The target is a nucleotidyltransferase domain-containing protein from Bacteroidales.

Its sequence: MKYGLSDIELNKLREFYARYEDIEEVILYGSRAKGNHKPFSDVDISLVGANLTRSRLNQIAFAIDDLLLPYQFDLSIFHKLTNMELVDHIRRVGISIFCKDCSQPPA

The site is a patch where helices, strands and loops meet, mixing hydrophobic side chains with charged ones. The binder is a nanobody.

Its starting sequence: QLQLVETGGGLVKPGGSLRLSCVVSGFSVSAAFFAWVRQAPGKELEWVSTIFAPDGLIYYEDSVRGRFTISTDNAKNTLYLQMSSLKPEDTAVYYCARERFGPDGSVERFGPWGQGTQVTVSS

Modelled complex:
Amino acid sequence: MKYGLSDIELNKLREFYARYEDIEEVILYGSRAKGNHKPFSDVDISLVGANLTRSRLNQIAFAIDDLLLPYQFDLSIFHKLTNMELVDHIRRVGISIFCKDCSQPPA
Amino acid sequence: QLQLVETGGGLVKPGGSLRLSCVVSGFSVSAAFFAWVRQAPGKELEWVSTIFAPDGLIYYEDSVRGRFTISTDNAKNTLYLQMSSLKPEDTAVYYCARERFGPDGSVERFGPWGQGTQVTVSS
């Protein structure tokens, strides 16, 4: 168990994110990243990708519900965040749970 | 793949100014945190400044606040560091880097790196 998620659930999410070419990285933040979450706390996610749009975000949000995981996902596009306090929070506590090409070169 | 190339270093007298440039390719300078870090001779890497370009959210190390200005030009995918009121203690190799999020408890904050540009402040 990491962040209140099983290894099976984390792998399912990583396989899910890998289906989207425009997702470059997925950042977990909030109480689950800090390690002080309650059992039913939202899963706070910010998606990194310069080409991500609001329309694509809505598609991802709808598709993630179809995974039938017992969690509420709060999704955002990282480069579109306008709340500086939120961006600062993510900088301090954010954890990368998926990264397409972080090690360079491509796998 | 993410590549970064720093330019603009040189020799300058105390009180002088320089502008460093970092051309980024393979990743958008506006999509994540980007930073300048520096390494003085015989010392460890020191973080200098970080920018999140979309919001204009900017952080400075205390010793450079008010003297250095970080910025981006999204059309050129380029990161800048405008340095003024330079002091001998600013002498270092300056690197630009993507500022990373740590996996579960990691302290690794920066990478990949450029090759660096030498700044020397001397009489």

Residues are numbered sequentially along each chain, not by an antibody scheme. The target's helices present F78, M84, V87, D88, I90 and R91, and its strands add E24, E25 and I27. Every structure here is a computer model, and every effect on binding is predicted from those models, not measured. Each round edits the incumbent, the best design so far, and its edits are kept only if the variant takes over that role.

Round 1 tries Y59F/E99D. The binder's Y59, in CDR2, hydrogen-bonds to target D88 and rests against target R91, while E99, in CDR3, forms a salt bridge with that same arginine. The pair is predicted to weaken binding. F59 only grazes its former partners and D99 hardly reaches R91, although other CDR3 residues now engage it. Even conservative edits can remove the working part of a side chain, here probably a hydroxyl and one carbon of reach.

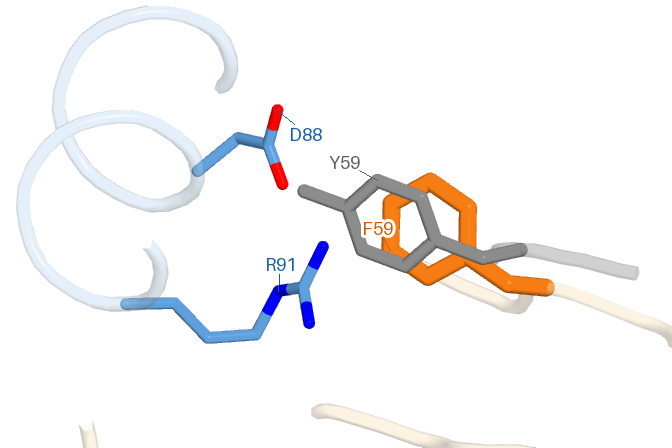
Y59F beside target D88 and R91, with the old side chain gray, the new one orange and target residues blue, as in all the close-ups. The close-ups each come from a single predicted structure, whose polar contacts are dashed; the text goes by what most predictions agree on, which may be fewer bonds.

Round 2 makes P103N/R109I in CDR3. P103 brushes target I95 and S96, and R109 sits near the like charge of target R91. These edits are predicted to diminish binding. N103 gains a backbone hydrogen bond to target Y3 and I109 has no lasting contact, but binder F101 loses target F78. That lost aromatic packing may outweigh any relief from repulsion.

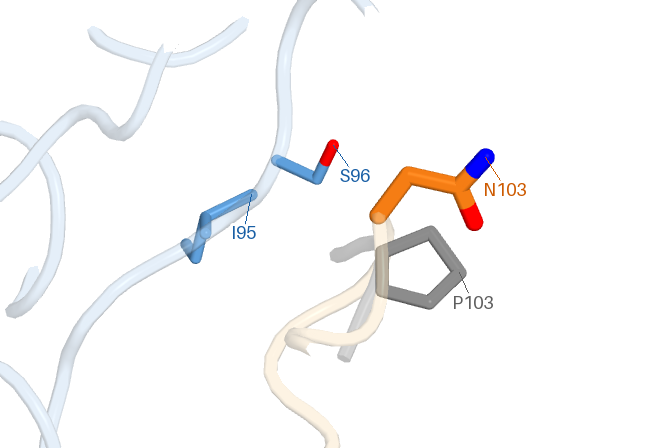
P103N with target I95 and S96.

In round 3, the edits are S30H/F101L. S30, in CDR1, skims target H79, while F101 nestles among target I27, F78, I90 and G94. The change is predicted to be damaging. H30 stays peripheral, and L101 keeps I27 and G94 and adds target R91, but gives up F78 and I90. Leucine seems too small to span the surface that the ring covers.

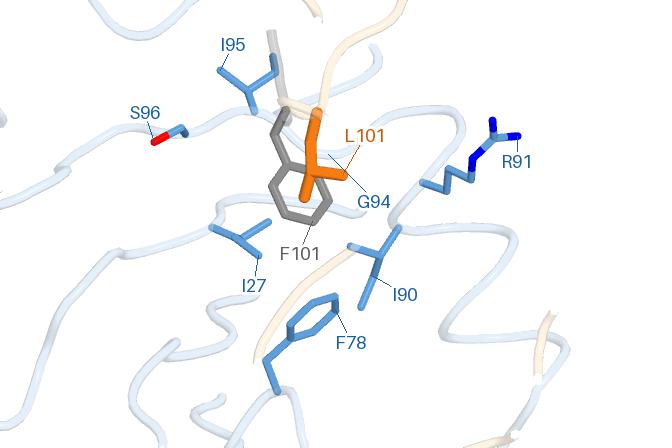
F101L among target I27, F78, I90, R91 and G94.

Round 4 introduces A32R/F52S. A32 lightly touches target F78, and F52, in CDR2, lies against target F78 and V87. Binding is predicted to weaken sharply. The complex cannot be modelled with confidence, so there are no new contacts to interpret. Removing a ring from a hydrophobic patch and placing a bulky charge beside it are both plausible causes.

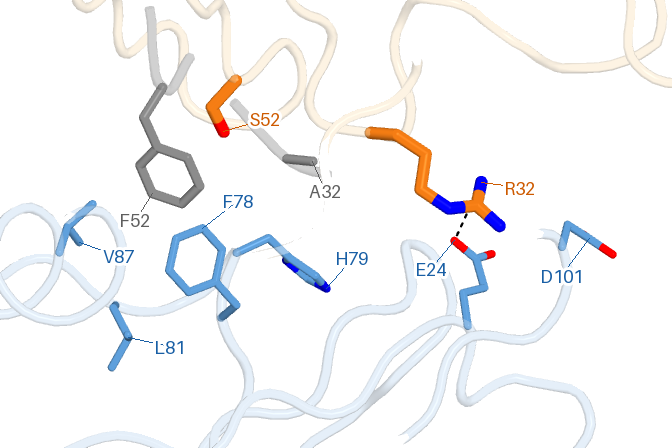
A32R/F52S with nearby target residues, including F78, H79 and V87.

Round 5 tests R100M/D104T. R100 forms a salt bridge with target E25 and contacts target C102, while D104 pairs with target K2 and leans on target Y3. The edits are predicted to be tolerated, with no real change, so the incumbent stays. M100 retains C102, T104 has no steady partner, and both salt bridges disappear. They apparently contribute little, as is common when water competes for the charges.

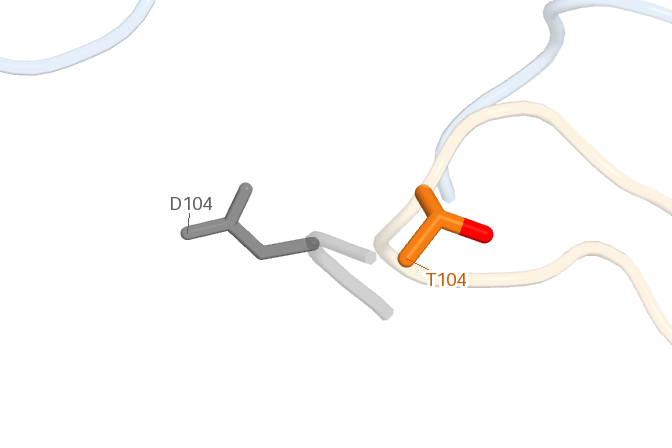
D104T, with the old binder laid onto the new pose and no target residue close enough to draw.

Round 6 combines F27R/F52L. The binder's F27, in CDR1, rests on target E24, and F52 covers target F78 and V87. This is predicted to diminish binding greatly. The pose shifts, with R27 forming salt bridges to target E24 and D101 but also approaching the positive target K100. L52 keeps only F78, and binder F33 loses target V87 and R91. The new charge pairs appear to be poor compensation for the disturbed central packing.

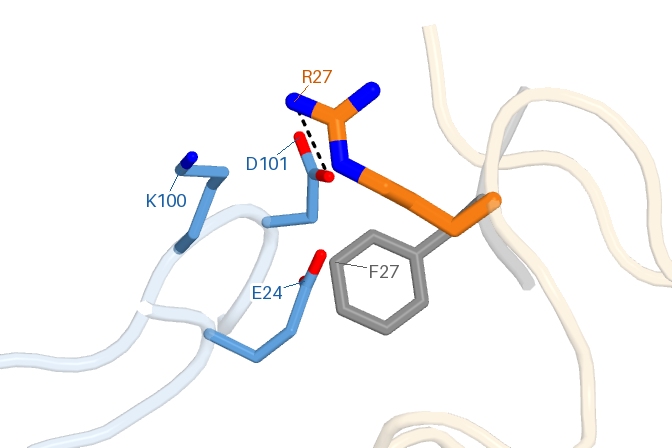
F27R with target E24, K100 and D101, the old binder laid onto the new pose.

Round 7 applies F52L/F101V. F52 contacts target F78 and V87, and F101 contacts target I27, F78, I90 and G94. The combination is predicted to weaken binding. L52 again loses V87, while V101 picks up target I95 and S96 but misses F78. Hydrophobicity alone seems insufficient without the rings' reach.

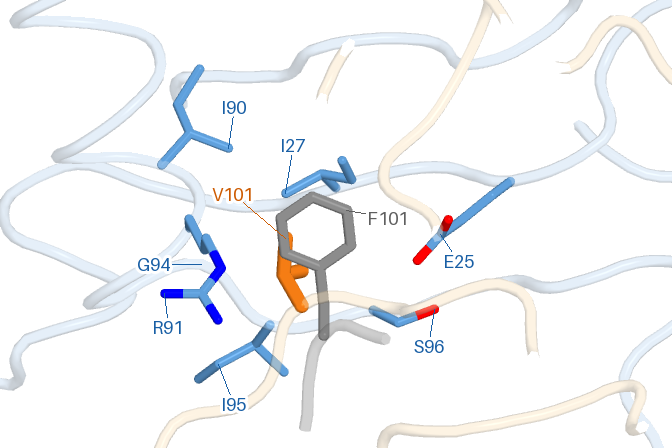
V101 from the F101V edit among target I27, I90, G94, I95 and S96.

Round 8 brings G102T/P103G. Both old residues lightly touch target I95 and S96, and G102 also grazes target G94. The pair is predicted to strengthen binding, and the variant becomes the incumbent. T102 only brushes G94, but G103 makes a backbone-to-backbone hydrogen bond with it. In this design, binder D104 hydrogen-bonds to target Y3 and rests on I95. Moving the flexible glycine along by one position may let the loop settle more comfortably.

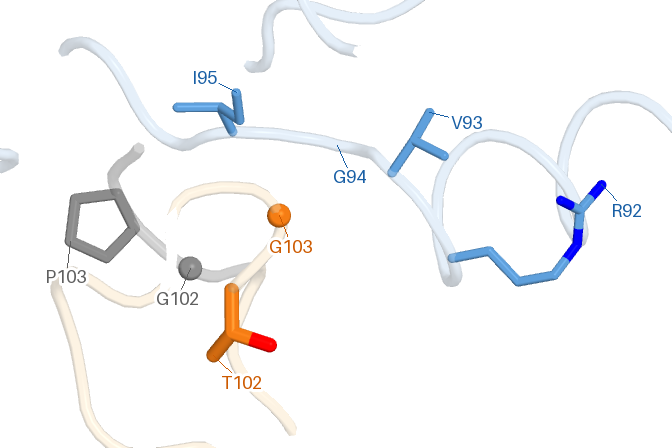
G102T/P103G with target R92, V93, G94 and I95, the old binder laid onto the new pose.

Round 9 tries G103E/S106W. G103 holds the backbone bond to target G94, whereas S106 has no stable contact. The edits are predicted to be severely damaging. E103 lies against target I95 without that bond, W106 finds no partner, and binder D104 loses target Y3 and I95. Either larger side chain could be distorting the loop.

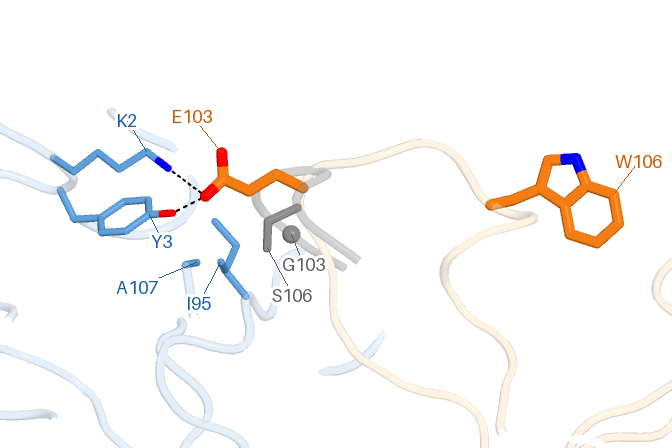
G103E/S106W with target K2, Y3, I95 and A107, the old binder laid onto the new pose.

In round 10, the edits are F27M/D104F. F27 lies on target E24, and D104 engages target Y3 and I95. Predicted binding falls steeply, and no reliable pose emerges. Since threonine is tolerated at position 104 in round 5, added bulk there or the loss of ring 27 seems likelier than lost charge, though the loop has changed since then.

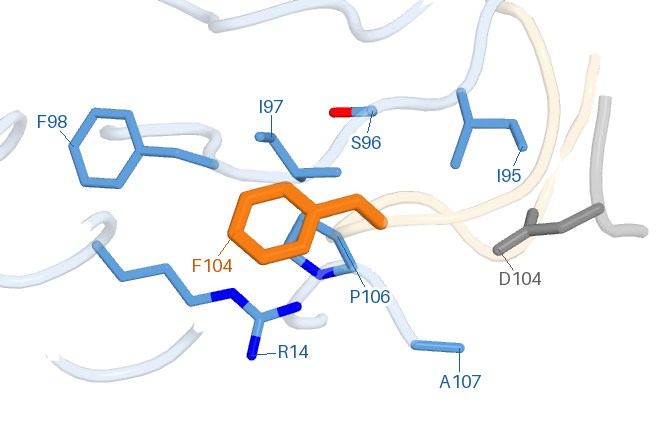
D104F near target I95, S96, I97 and F98, the variant laid onto the earlier design's pose.

Round 11 makes A31F/F33M in CDR1. A31 touches target A50, while F33 spans target F78, V87 and R91. This is predicted to weaken binding drastically. The binder's placement is too uncertain to read contacts from. A ring at 31 may not fit, or methionine may be a poor substitute for the broad face of F33.

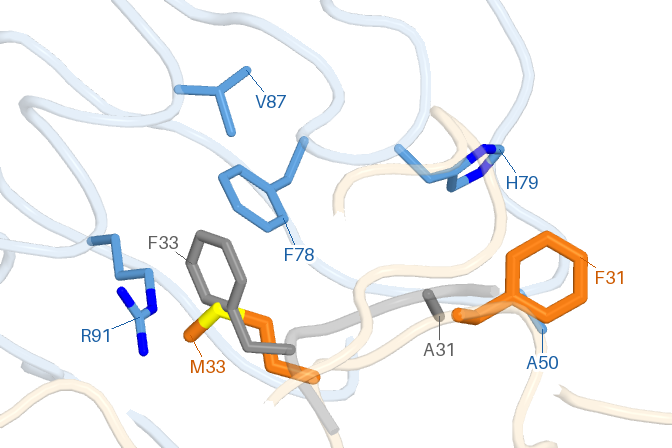
A31F/F33M with target A50, F78, H79, V87 and R91.

Round 12 tests F52M/Y59N. F52 sits on target F78 and V87, and Y59 bonds to target D88 while lying along target R91. The pair is predicted to diminish binding. M52 keeps both partners, but N59 loses D88 and scarcely reaches R91, which now hydrogen-bonds to binder T50. The contacts point to the missing tyrosine, although methionine may also pack less well.

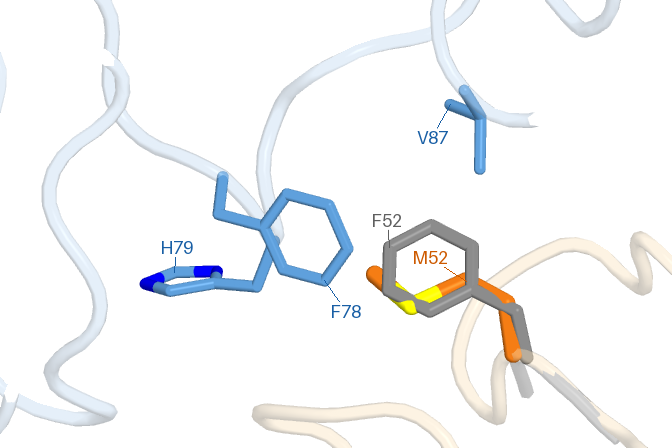
F52M with target F78, H79 and V87.

Round 13 introduces D55A/G103P. D55, in CDR2, contacts target T82 and M84, and G103 bonds to the backbone of target G94. Predicted binding is essentially unchanged, and the incumbent stands. A55 keeps both contacts, suggesting that the charge is dispensable. P103 trades the G94 bond for a backbone hydrogen bond to target Y3, and binder T102 pairs with the backbone of target S96, which may compensate.

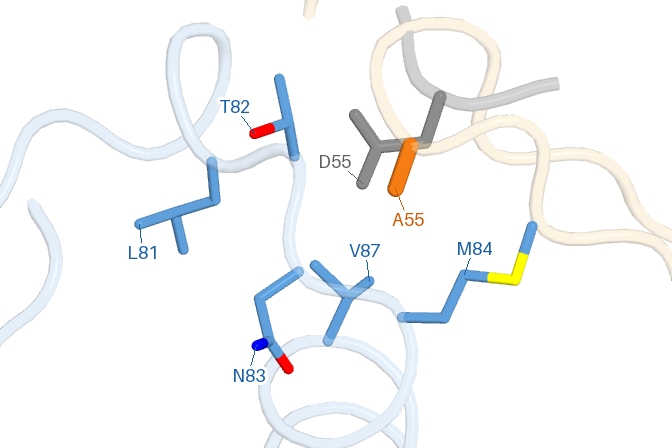
D55A with target L81, T82, N83, M84 and V87.

Round 14 applies P54A/S106G. P54, in CDR2, rests against target H79, and S106 has no regular partner. The edits are predicted to be highly damaging. A54 only grazes H79 and G106 remains out of contact. Binder D104 loses its partners, while F101 gains target R91 and S96. These changes hardly explain so large an effect, but both edits add backbone freedom, which could make the loops costlier to order.

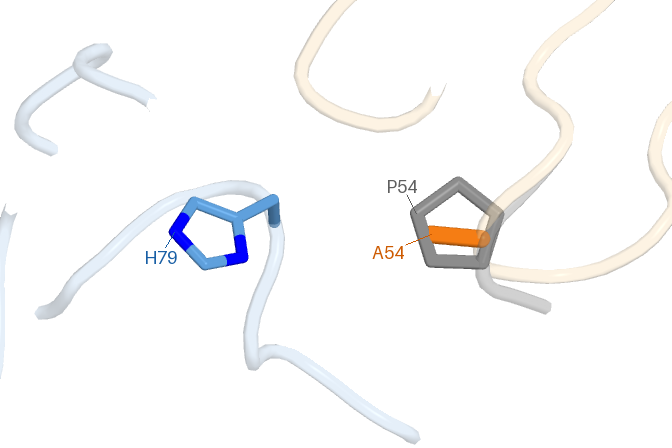
P54A beside target H79.

Round 15 combines P54E/D104A. P54 contacts target H79, while D104 bonds to target Y3 and touches target I95. This is predicted to diminish binding severely, and the model offers no trustworthy pose. Loss of proline is shared with round 14, which suggests that it shapes CDR2, although neither round changes it alone.

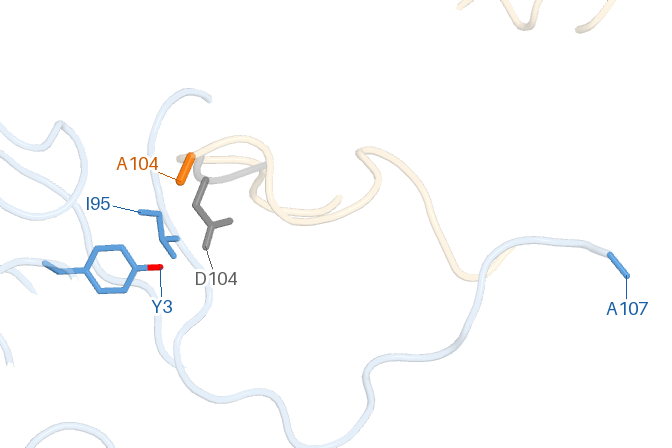
D104A with target Y3, I95 and A107.

Round 16 tries A31I/D55I. A31 touches target A50, and D55 lies against target T82 and M84. The pair is predicted to boost binding, and the variant becomes the incumbent. I31 reaches target V48, G49 and H79 as well as A50, while I55 adds target V87. Binder F101 gains a backbone bond to target S96 as D104 lets go of target Y3 and I95. The isoleucines probably bury more nonpolar surface, though their shares cannot be separated.

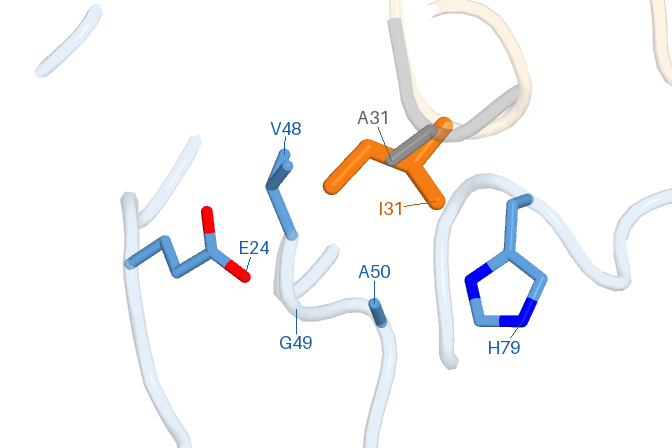
A31I with target E24, V48, G49, A50 and H79.

In round 17, the edits are E99F/F101N. E99 forms the salt bridge with target R91, and F101 contacts target I27, F78, I90, I95 and S96. The change is predicted to be damaging. F99 leans on R91 without balancing its charge, and N101 keeps the S96 backbone bond but otherwise meets only target G94. Lost charge pairing and lost hydrophobic burial probably both contribute.

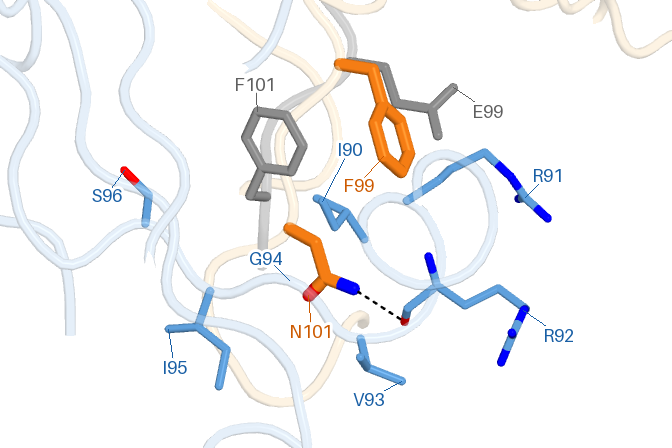
E99F/F101N along the target stretch from I90 to S96.

Round 18 makes S30T/T50Y. S30 skims target H79, and the binder's T50, in CDR2, now only brushes target R91. The edits are predicted to weaken binding greatly. T30 remains marginal, while Y50 both packs against R91 and hydrogen-bonds to it. The contacts do not explain the loss, though a tyrosine might crowd the binder residues already around that arginine.

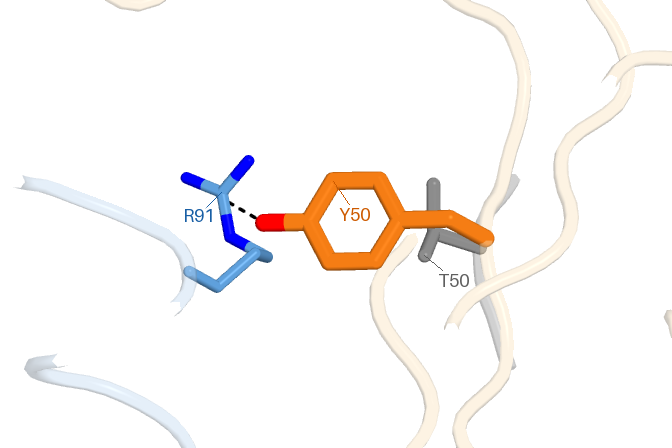
T50Y beside target R91.

The best design overall is the incumbent from round 16, carrying A31I/D55I/G102T/P103G. Its interface is confidently modelled, and it is predicted to bind far better than the starting nanobody.

Its sequence: QLQLVETGGGLVKPGGSLRLSCVVSGFSVSIAFFAWVRQAPGKELEWVSTIFAPIGLIYYEDSVRGRFTISTDNAKNTLYLQMSSLKPEDTAVYYCARERFTGDGSVERFGPWGQGTQVTVSS

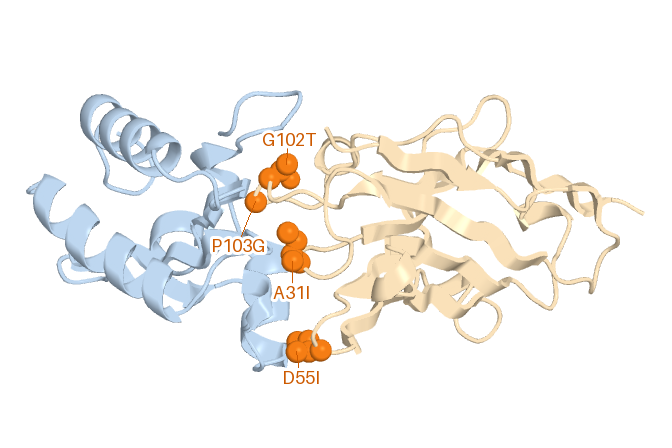
The whole final complex, with the target pale blue, the binder pale orange and the side chains that differ from the start as orange spheres.

Against this target, the predictions favor an aromatic core. Binder F33 and F52 cover target F78 and V87, and F101 spans target I27, F78 and I90. Around that core they favor branched hydrophobic side chains, with I31 on the target's V48 to A50 stretch and I55 against target T82, M84 and V87. The polar contacts that appear worth keeping are binder Y59 to target D88 and binder E99 to target R91. Loop shape seems to matter too, with proline preferred at binder position 54 and threonine at 102 followed by glycine, or possibly proline. Because the edits come in pairs, each single-position preference is an inference.

The predictions disfavor replacing the core rings with smaller or polar side chains, trimming binder Y59 or E99, and adding large side chains at binder positions 32, 50, 104 or 106, or a ring at 31. The salt bridges from binder R100 and D104 look expendable, so peripheral charge pairs should not be pursued at the expense of packing around target F78 and V87.